# A nanobody against a Microvirga phospholipase A2 domain

A histidine, with an aspartate right beside it, sits on one helix of our target, a phospholipase A2 domain-containing protein from Microvirga. Nearby, another helix and the N-terminal loop present a hydrophobic surface. The binder is a 124-residue nanobody. All the structures and binding effects here are computed, and none has been measured.

Target sequence: MFHGNWCGAGDADRASPIDALDRACRAHDLCYERHGRGACLCDKAILETTATLVKSPEVPEAVRSKAATVNSLFSAALCTETAKIPR

Starting nanobody: QVQLVESGGGLVQAGDSLTLSCAASGRTSSISLVGWFRQHPGKEREFVASIKRSSGSTYYADSVKGRFTISRDDVKNMVYLQMNSLKPEDTAVYYCAAFIIRRETPTGGFDVYWGQGTQVTVSS

Predicted starting complex, target first:
């Protein structure tokens, strides 16, 4: 686990998120469950949310630096425009 | 599974240079990003530098920019952190981390694998 209950290794704990970054990770994990792993709409959403968190002065600096890490990670990732699973 | 082993830490003087190495083994083709993090005594791990596997693009924390350089050797599955102009404030345990997206098994959006850490001590 990288941060909180949802950012990183998904052991299916599903505990409440601890902060705004953890909420963004939860939304992304649930988005993958709904649309398939690697769905571009999911990756675009977490990229937008983490970019906002990095610029938010009310977010603690330690959380902002972790949000920057998550943003960098998904900006590096290739994604899939279609959620359909091949046979 | 990915295993990471850091090496190259030690005791040095302010102004010195040191190179950390991170050796990756296992399913290394799944790695999307490798990062260096550090943990000061009594603090949480903080980001230092990262490198994308696909493009080689790098990103640095402001506190190390211009002094530290992250690089890779894909043939050897190695990632390096060149640390120049070391300061006492750089004293920490340094960890490399491998980030993996789109694993075969559902584990959420990504996994992170950590090395054991290597101590860097910079005396004034």

Numbering runs sequentially along each chain, without an antibody scheme. At the outset, the binder's CDR3 lays Phe99, Ile101, Phe110 and Val112 across the target's Phe2, Leu73, Phe74 and their neighbours. Binder Leu33, from CDR1, also meets Leu73. Each step makes substitutions in the baseline, the best design so far.

## CDR3 beside the target's His28 and Phe2

Assuming the binder acquires Arg102 to Asn, Thr107 to Ser and Gly109 to Ser, the complex is predicted to be more stable. Gly109 only grazes the target, whereas serine hydrogen-bonds to target His28 and Asp29, adds a backbone bond to Asp29, and rests against His28 and Tyr32. Position 102 has no steady contact either way, and 107 stays marginal. Ser109 is the likeliest contributor, though it is not isolated. All three enter the baseline.

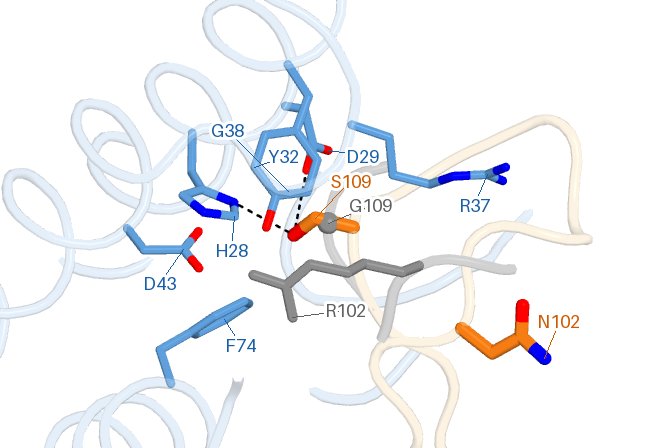
Gly109 to Ser and Arg102 to Asn near target His28, Asp29, Tyr32 and Arg37, with old side chains gray, new ones orange and target residues blue. Throughout, dashed lines are the polar contacts of just the one model drawn; the description keeps to bonds found in a majority of the models.

Swapping in Ser109 to Gly and Phe110 to Trp should leave an about equally good binder, by prediction. Tryptophan keeps the phenylalanine's contacts with target Phe2, Cys7, Gly8, Leu73 and Phe74. The serine's bonds vanish and binder Lys52 leaves target Ala76, but binder Thr105 reaches target Ala9 and the Gly108 backbone bonds to target Asp29. Gains may offset losses, and the baseline stays.

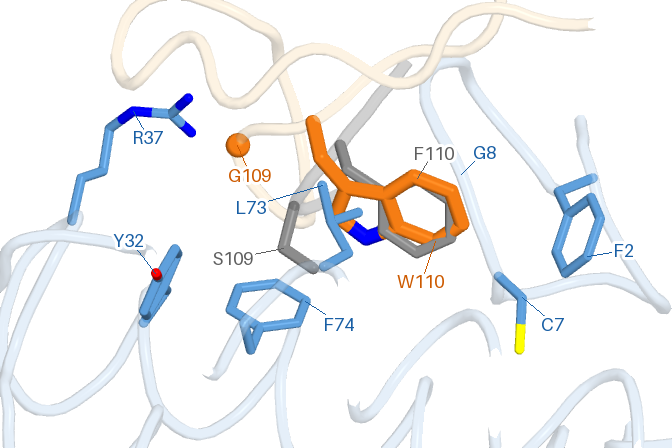
Phe110 to Trp and Ser109 to Gly, with target Phe2, Tyr32, Leu73 and Phe74.

Next comes Ser50 to Tyr with Phe110 to Leu, predicted to be far looser than the baseline. No reliable bound arrangement emerges, so there are no new contacts to read. Leucine may underfill the aromatic's site, or tyrosine may crowd a CDR2 position that only brushed target Ser72. Neither is kept.

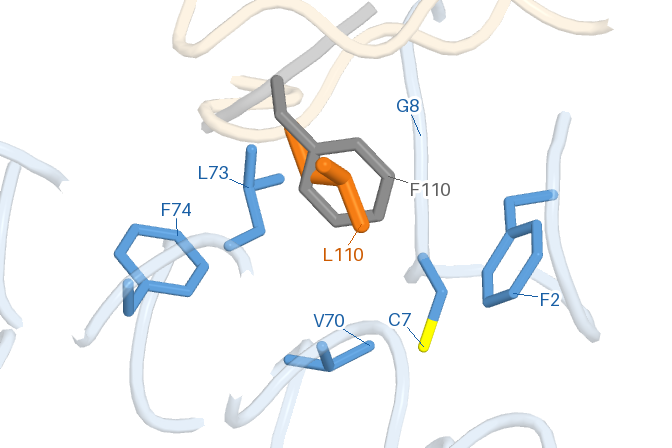
Phe110 to Leu, with target Phe2, Val70, Leu73 and Phe74.

## The rim from Ala76 to Leu78

Next to the baseline, the variant with Ser32 to Lys and Arg103 to Tyr is computed to bind better. Binder residue 32 skims target Leu73 and Ala76 in both forms. Arg103 hardly engages the target, but tyrosine lies against target Arg37 and Gly38 and hydrogen-bonds to the Leu78 backbone. A neutral ring plausibly suits the vicinity of Arg37 better than another positive charge. Both substitutions carry forward.

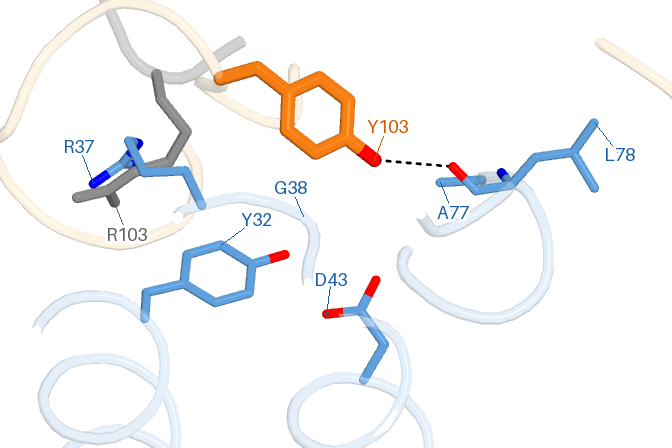
Arg103 to Tyr, with target Arg37, Gly38 and Leu78.

With Ser54 to Asn and Asp111 to Ser, the modelled binder holds the target more firmly. The longer asparagine turns a glancing contact with target Ala76 into packing and a hydrogen bond to its backbone. Ser111 gives up most of the aspartate's contact with target Ala9, while binder Leu33 picks up target Thr69. The new bond may help, as may shedding a charge, and both substitutions are retained.

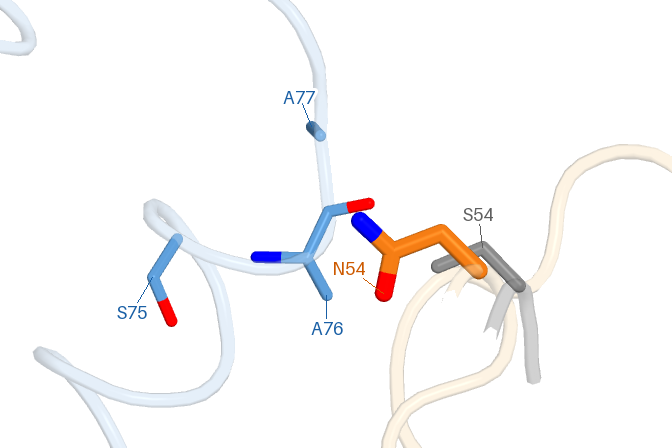
Ser54 to Asn beside target Ser75, Ala76 and Ala77.

## The approach to Asp29

Assuming the binder takes Ser109 to Glu and Ser111 to Gly, the predicted complex is less stable. Glutamate still rests on target His28 and Tyr32, but it forfeits the serine's hydrogen bonds and puts a negative charge near Asp29. Position 111 stays peripheral, so repulsion and lost bonds are the natural reading. The baseline is unchanged.

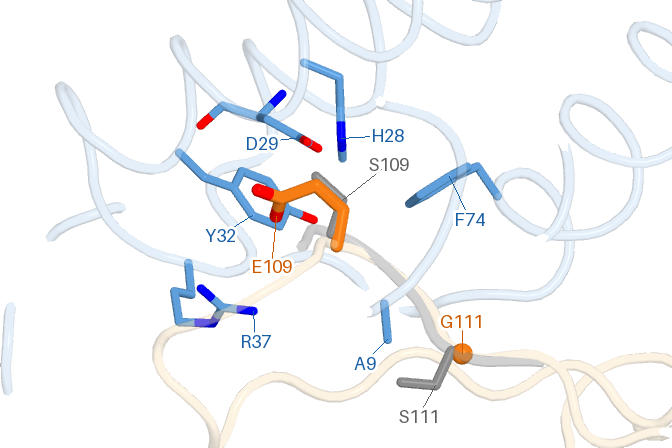
Ser109 to Glu and Ser111 to Gly, with target Ala9, His28, Asp29 and Tyr32.

Swapping in Ser107 to Asn and Gly108 to Asp is expected to give a weaker binder. Residue 107 remains marginal. Asp108 keeps the backbone bond to target Arg37 and adds packing on Gly8 and Ala9, but again a carboxylate approaches Asp29. That charge, or the loss of glycine's flexibility, may outweigh the added contact. The pair is dropped.

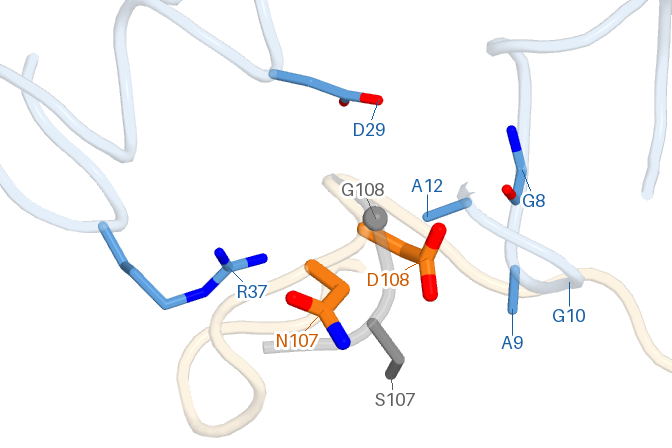
Gly108 to Asp and Ser107 to Asn, with target Gly8, Ala9, Asp29 and Arg37.

## The face around Leu73

The following step pairs Leu33 to Ile with Ile101 to Leu, and is predicted to be far looser. Binder residue 33 loses target Thr69, and binder Lys52 and Asn54 both come off target Ala76. Leu101 adds target Ala77 and binder Tyr103 gains packing on Leu78, apparently without compensating. These are merely exchanges of isomers, which suggests that branching matters here. We keep the baseline.

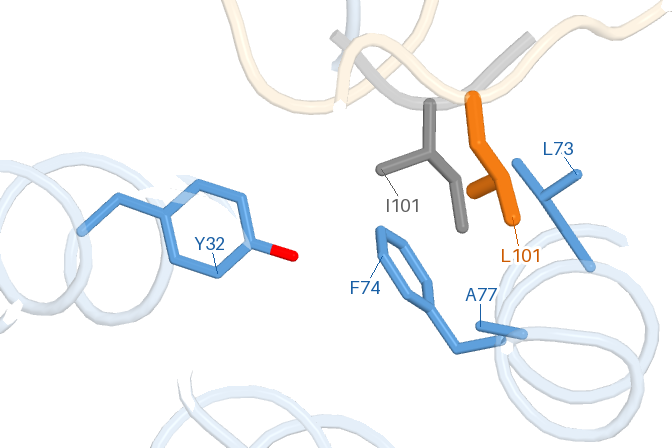
Ile101 to Leu, with target Leu73, Phe74 and Ala77.

Compared with the baseline, the Phe99 to Tyr and Thr105 to Ala variant binds far worse in the model. Tyrosine still touches target Phe2, Thr69 and Leu73, and residue 105 keeps its backbone bond to target Arg37, so the contacts do not explain the drop. Burying a hydroxyl in hydrophobic surroundings is one possibility. Neither substitution stays.

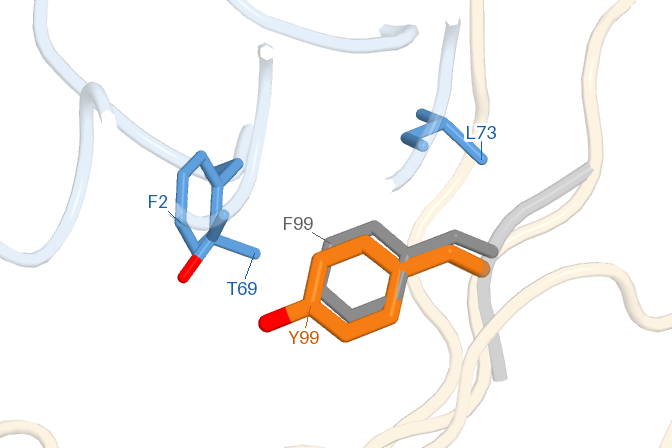
Phe99 to Tyr against target Phe2, Thr69 and Leu73.

With Asn54 to His, Phe99 to Ile and Glu104 to Leu, the binder is predicted to hold the target far less firmly. Histidine loses both the bond and the packing at target Ala76. Isoleucine reaches target Leu73 but no longer Phe2 or Thr69, while position 104 still just brushes target Arg37. Either loss could matter, and all three are discarded.

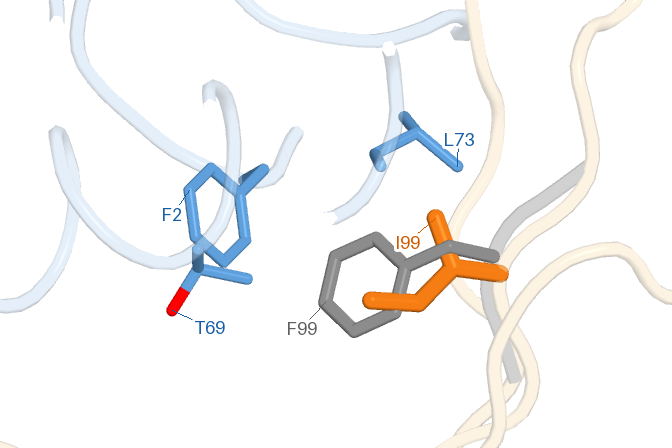
Phe99 to Ile, with target Phe2, Thr69 and Leu73.

## The CDR3 and CDR2 loops

Assuming the binder gains Ser107 to Arg and Phe110 to Trp, the computed complex is less stable. Arginine forms a salt bridge with target Asp11 and bonds to the Gly10 backbone, and tryptophan adds target Val70. However, binder Ser109 loses its hydrogen bonds to target His28 and Asp29. The bulkier residues may displace the loop, trading those bonds for less useful ones. The baseline stands.

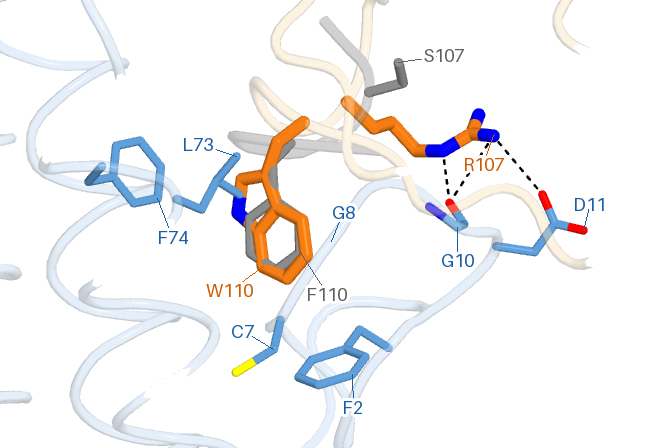
Phe110 to Trp and Ser107 to Arg, with target Phe2, Gly10, Asp11 and Phe74.

Swapping in Ser55 to Asp and Ile100 to Thr yields a stronger binder, according to the prediction. Neither position touches the target steadily, before or after, so the contacts offer no explanation. An indirect effect on loop shape is conceivable. Both join the baseline.

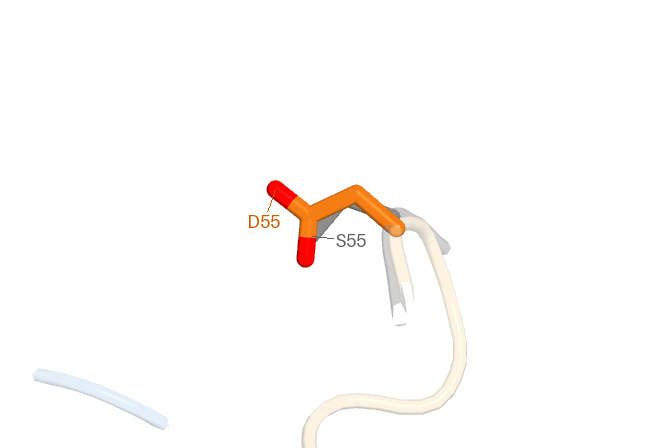
Ser55 to Asp, with no target residue close enough to draw.

Then come Asn54 to Ser and Tyr103 to Arg, together predicted to be far looser. Both restore starting residues. Serine only skims target Ala76, and arginine gives up the packing on target Gly38 and the bond to the Leu78 backbone. This supports the value of the Asn54 and Tyr103 pair without dividing the credit, and both remain in place.

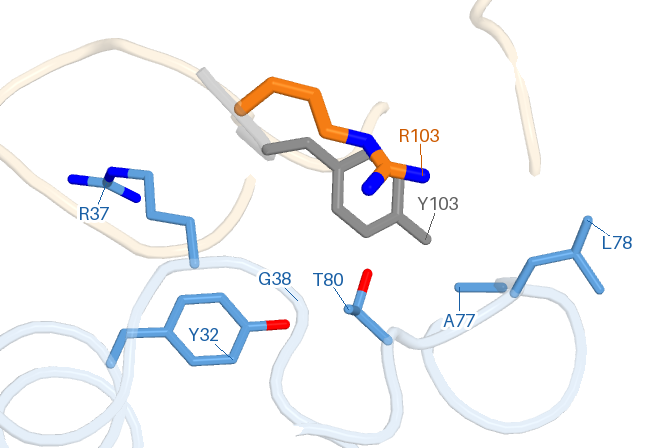
Tyr103 to Arg, with target Arg37, Gly38 and Leu78.

Against the baseline, the variant with Phe99 to Thr, Asn102 to Ser and Tyr103 to His is computed to bind far worse. Histidine preserves the tyrosine's contacts and adds a backbone bond to target Arg37, while residue 102 loses its own. Thr99 abandons target Phe2 and Thr69, binder Leu33 slips off target Thr69 and Leu73, and binder Lys52 loses its bond to target Ser75. I suspect the thinned hydrophobic packing. None is adopted.

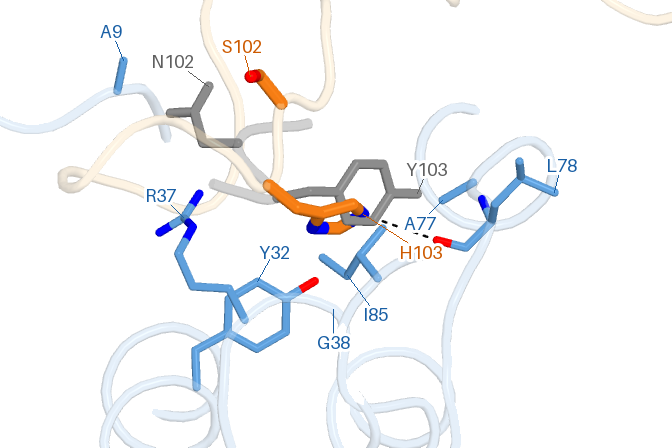
Tyr103 to His and Asn102 to Ser, with target Arg37, Gly38 and Leu78.

## Leu33 and the hydrophobic centre

With Leu33 to Gly, Ile101 to Leu and Gly108 to Tyr, the predicted hold is far less firm. No trustworthy pose is found. Glycine removes the side chain lying on target Thr69, Ser72 and Leu73, and tyrosine may be too bulky beside target Arg37, but the effects cannot be separated. The baseline is retained.

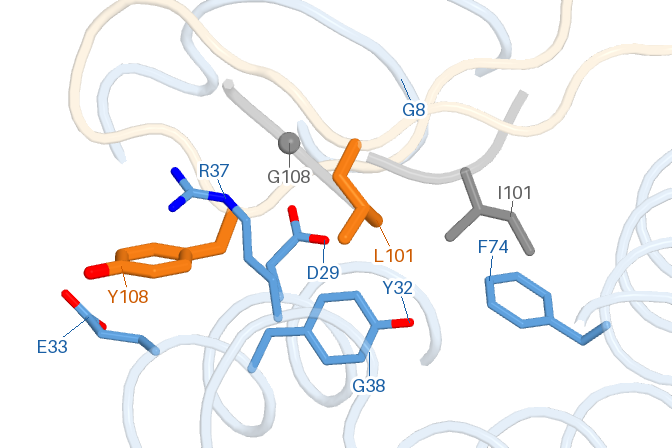
Gly108 to Tyr and Ile101 to Leu, with target Asp29, Tyr32, Arg37 and Phe74.

Assuming the binder acquires Leu33 to Asp and Phe110 to Ser, the modelled complex is far less stable. The nanobody settles in a different pose, with Asp33 bonded to target Ser72 and Ser110 to the target's Leu73 backbone. The phenylalanine's broad packing and its backbone bond to target Ala9 are gone. Small polar groups seem poor replacements for these hydrophobic anchors, and neither is kept.

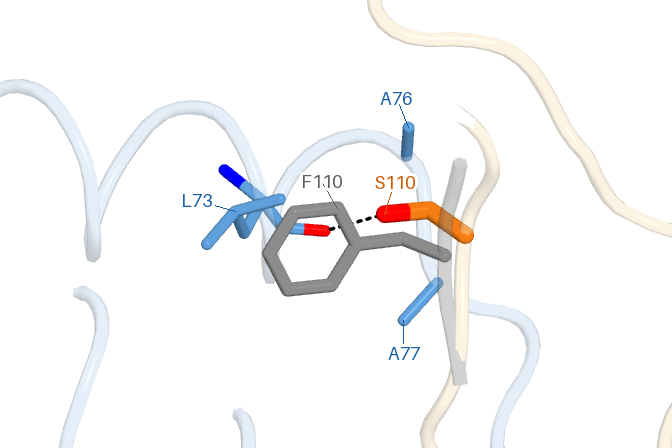
Phe110 to Ser, with the old binder laid onto the new pose beside target Leu73, Ala76 and Ala77.

## What this target wants

The best design is the baseline established by Ser55 to Asp and Ile100 to Thr, which also carries Lys32, Asn54, Asn102, Tyr103, Ser107, Ser109 and Ser111. It is predicted to bind far better than the start, with a confidently modelled interface.

Final nanobody: QVQLVESGGGLVQAGDSLTLSCAASGRTSSIKLVGWFRQHPGKEREFVASIKRNDGSTYYADSVKGRFTISRDDVKNMVYLQMNSLKPEDTAVYYCAAFTINYETPSGSFSVYWGQGTQVTVSS

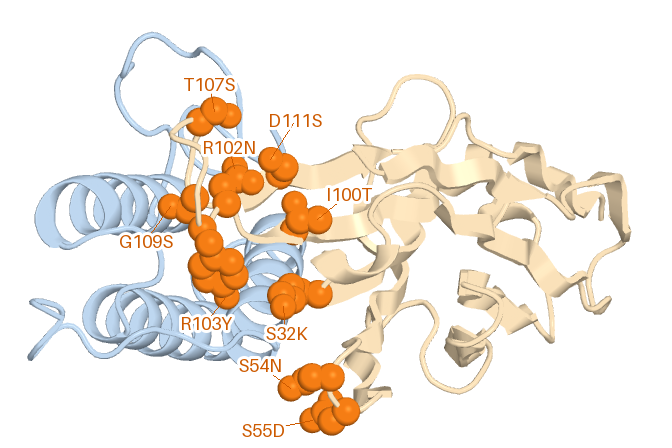
The final complex, target pale blue and binder pale orange, with side chains that differ from the start as orange spheres.

The predictions favor a closely fitted hydrophobic centre over target Phe2, Leu73 and Phe74: phenylalanines at binder positions 99 and 110, leucine at 33 and isoleucine at 101, supported by the binder's Phe37 and Val112. Around it they favor neutral hydrogen-bonding residues: a small serine at 109 for target His28 and Asp29, tyrosine at 103 for Gly38 and Leu78, and asparagine at 54 against Ala76. The CDR3 backbone, including Gly108, should stay within bonding reach of target Arg37.

They disfavor acidic side chains near target Asp29, smaller or more polar residues in the centre, and added bulk that pulls binder Ser109 from its partners. Because substitutions always came in groups, these preferences are inferences about each position.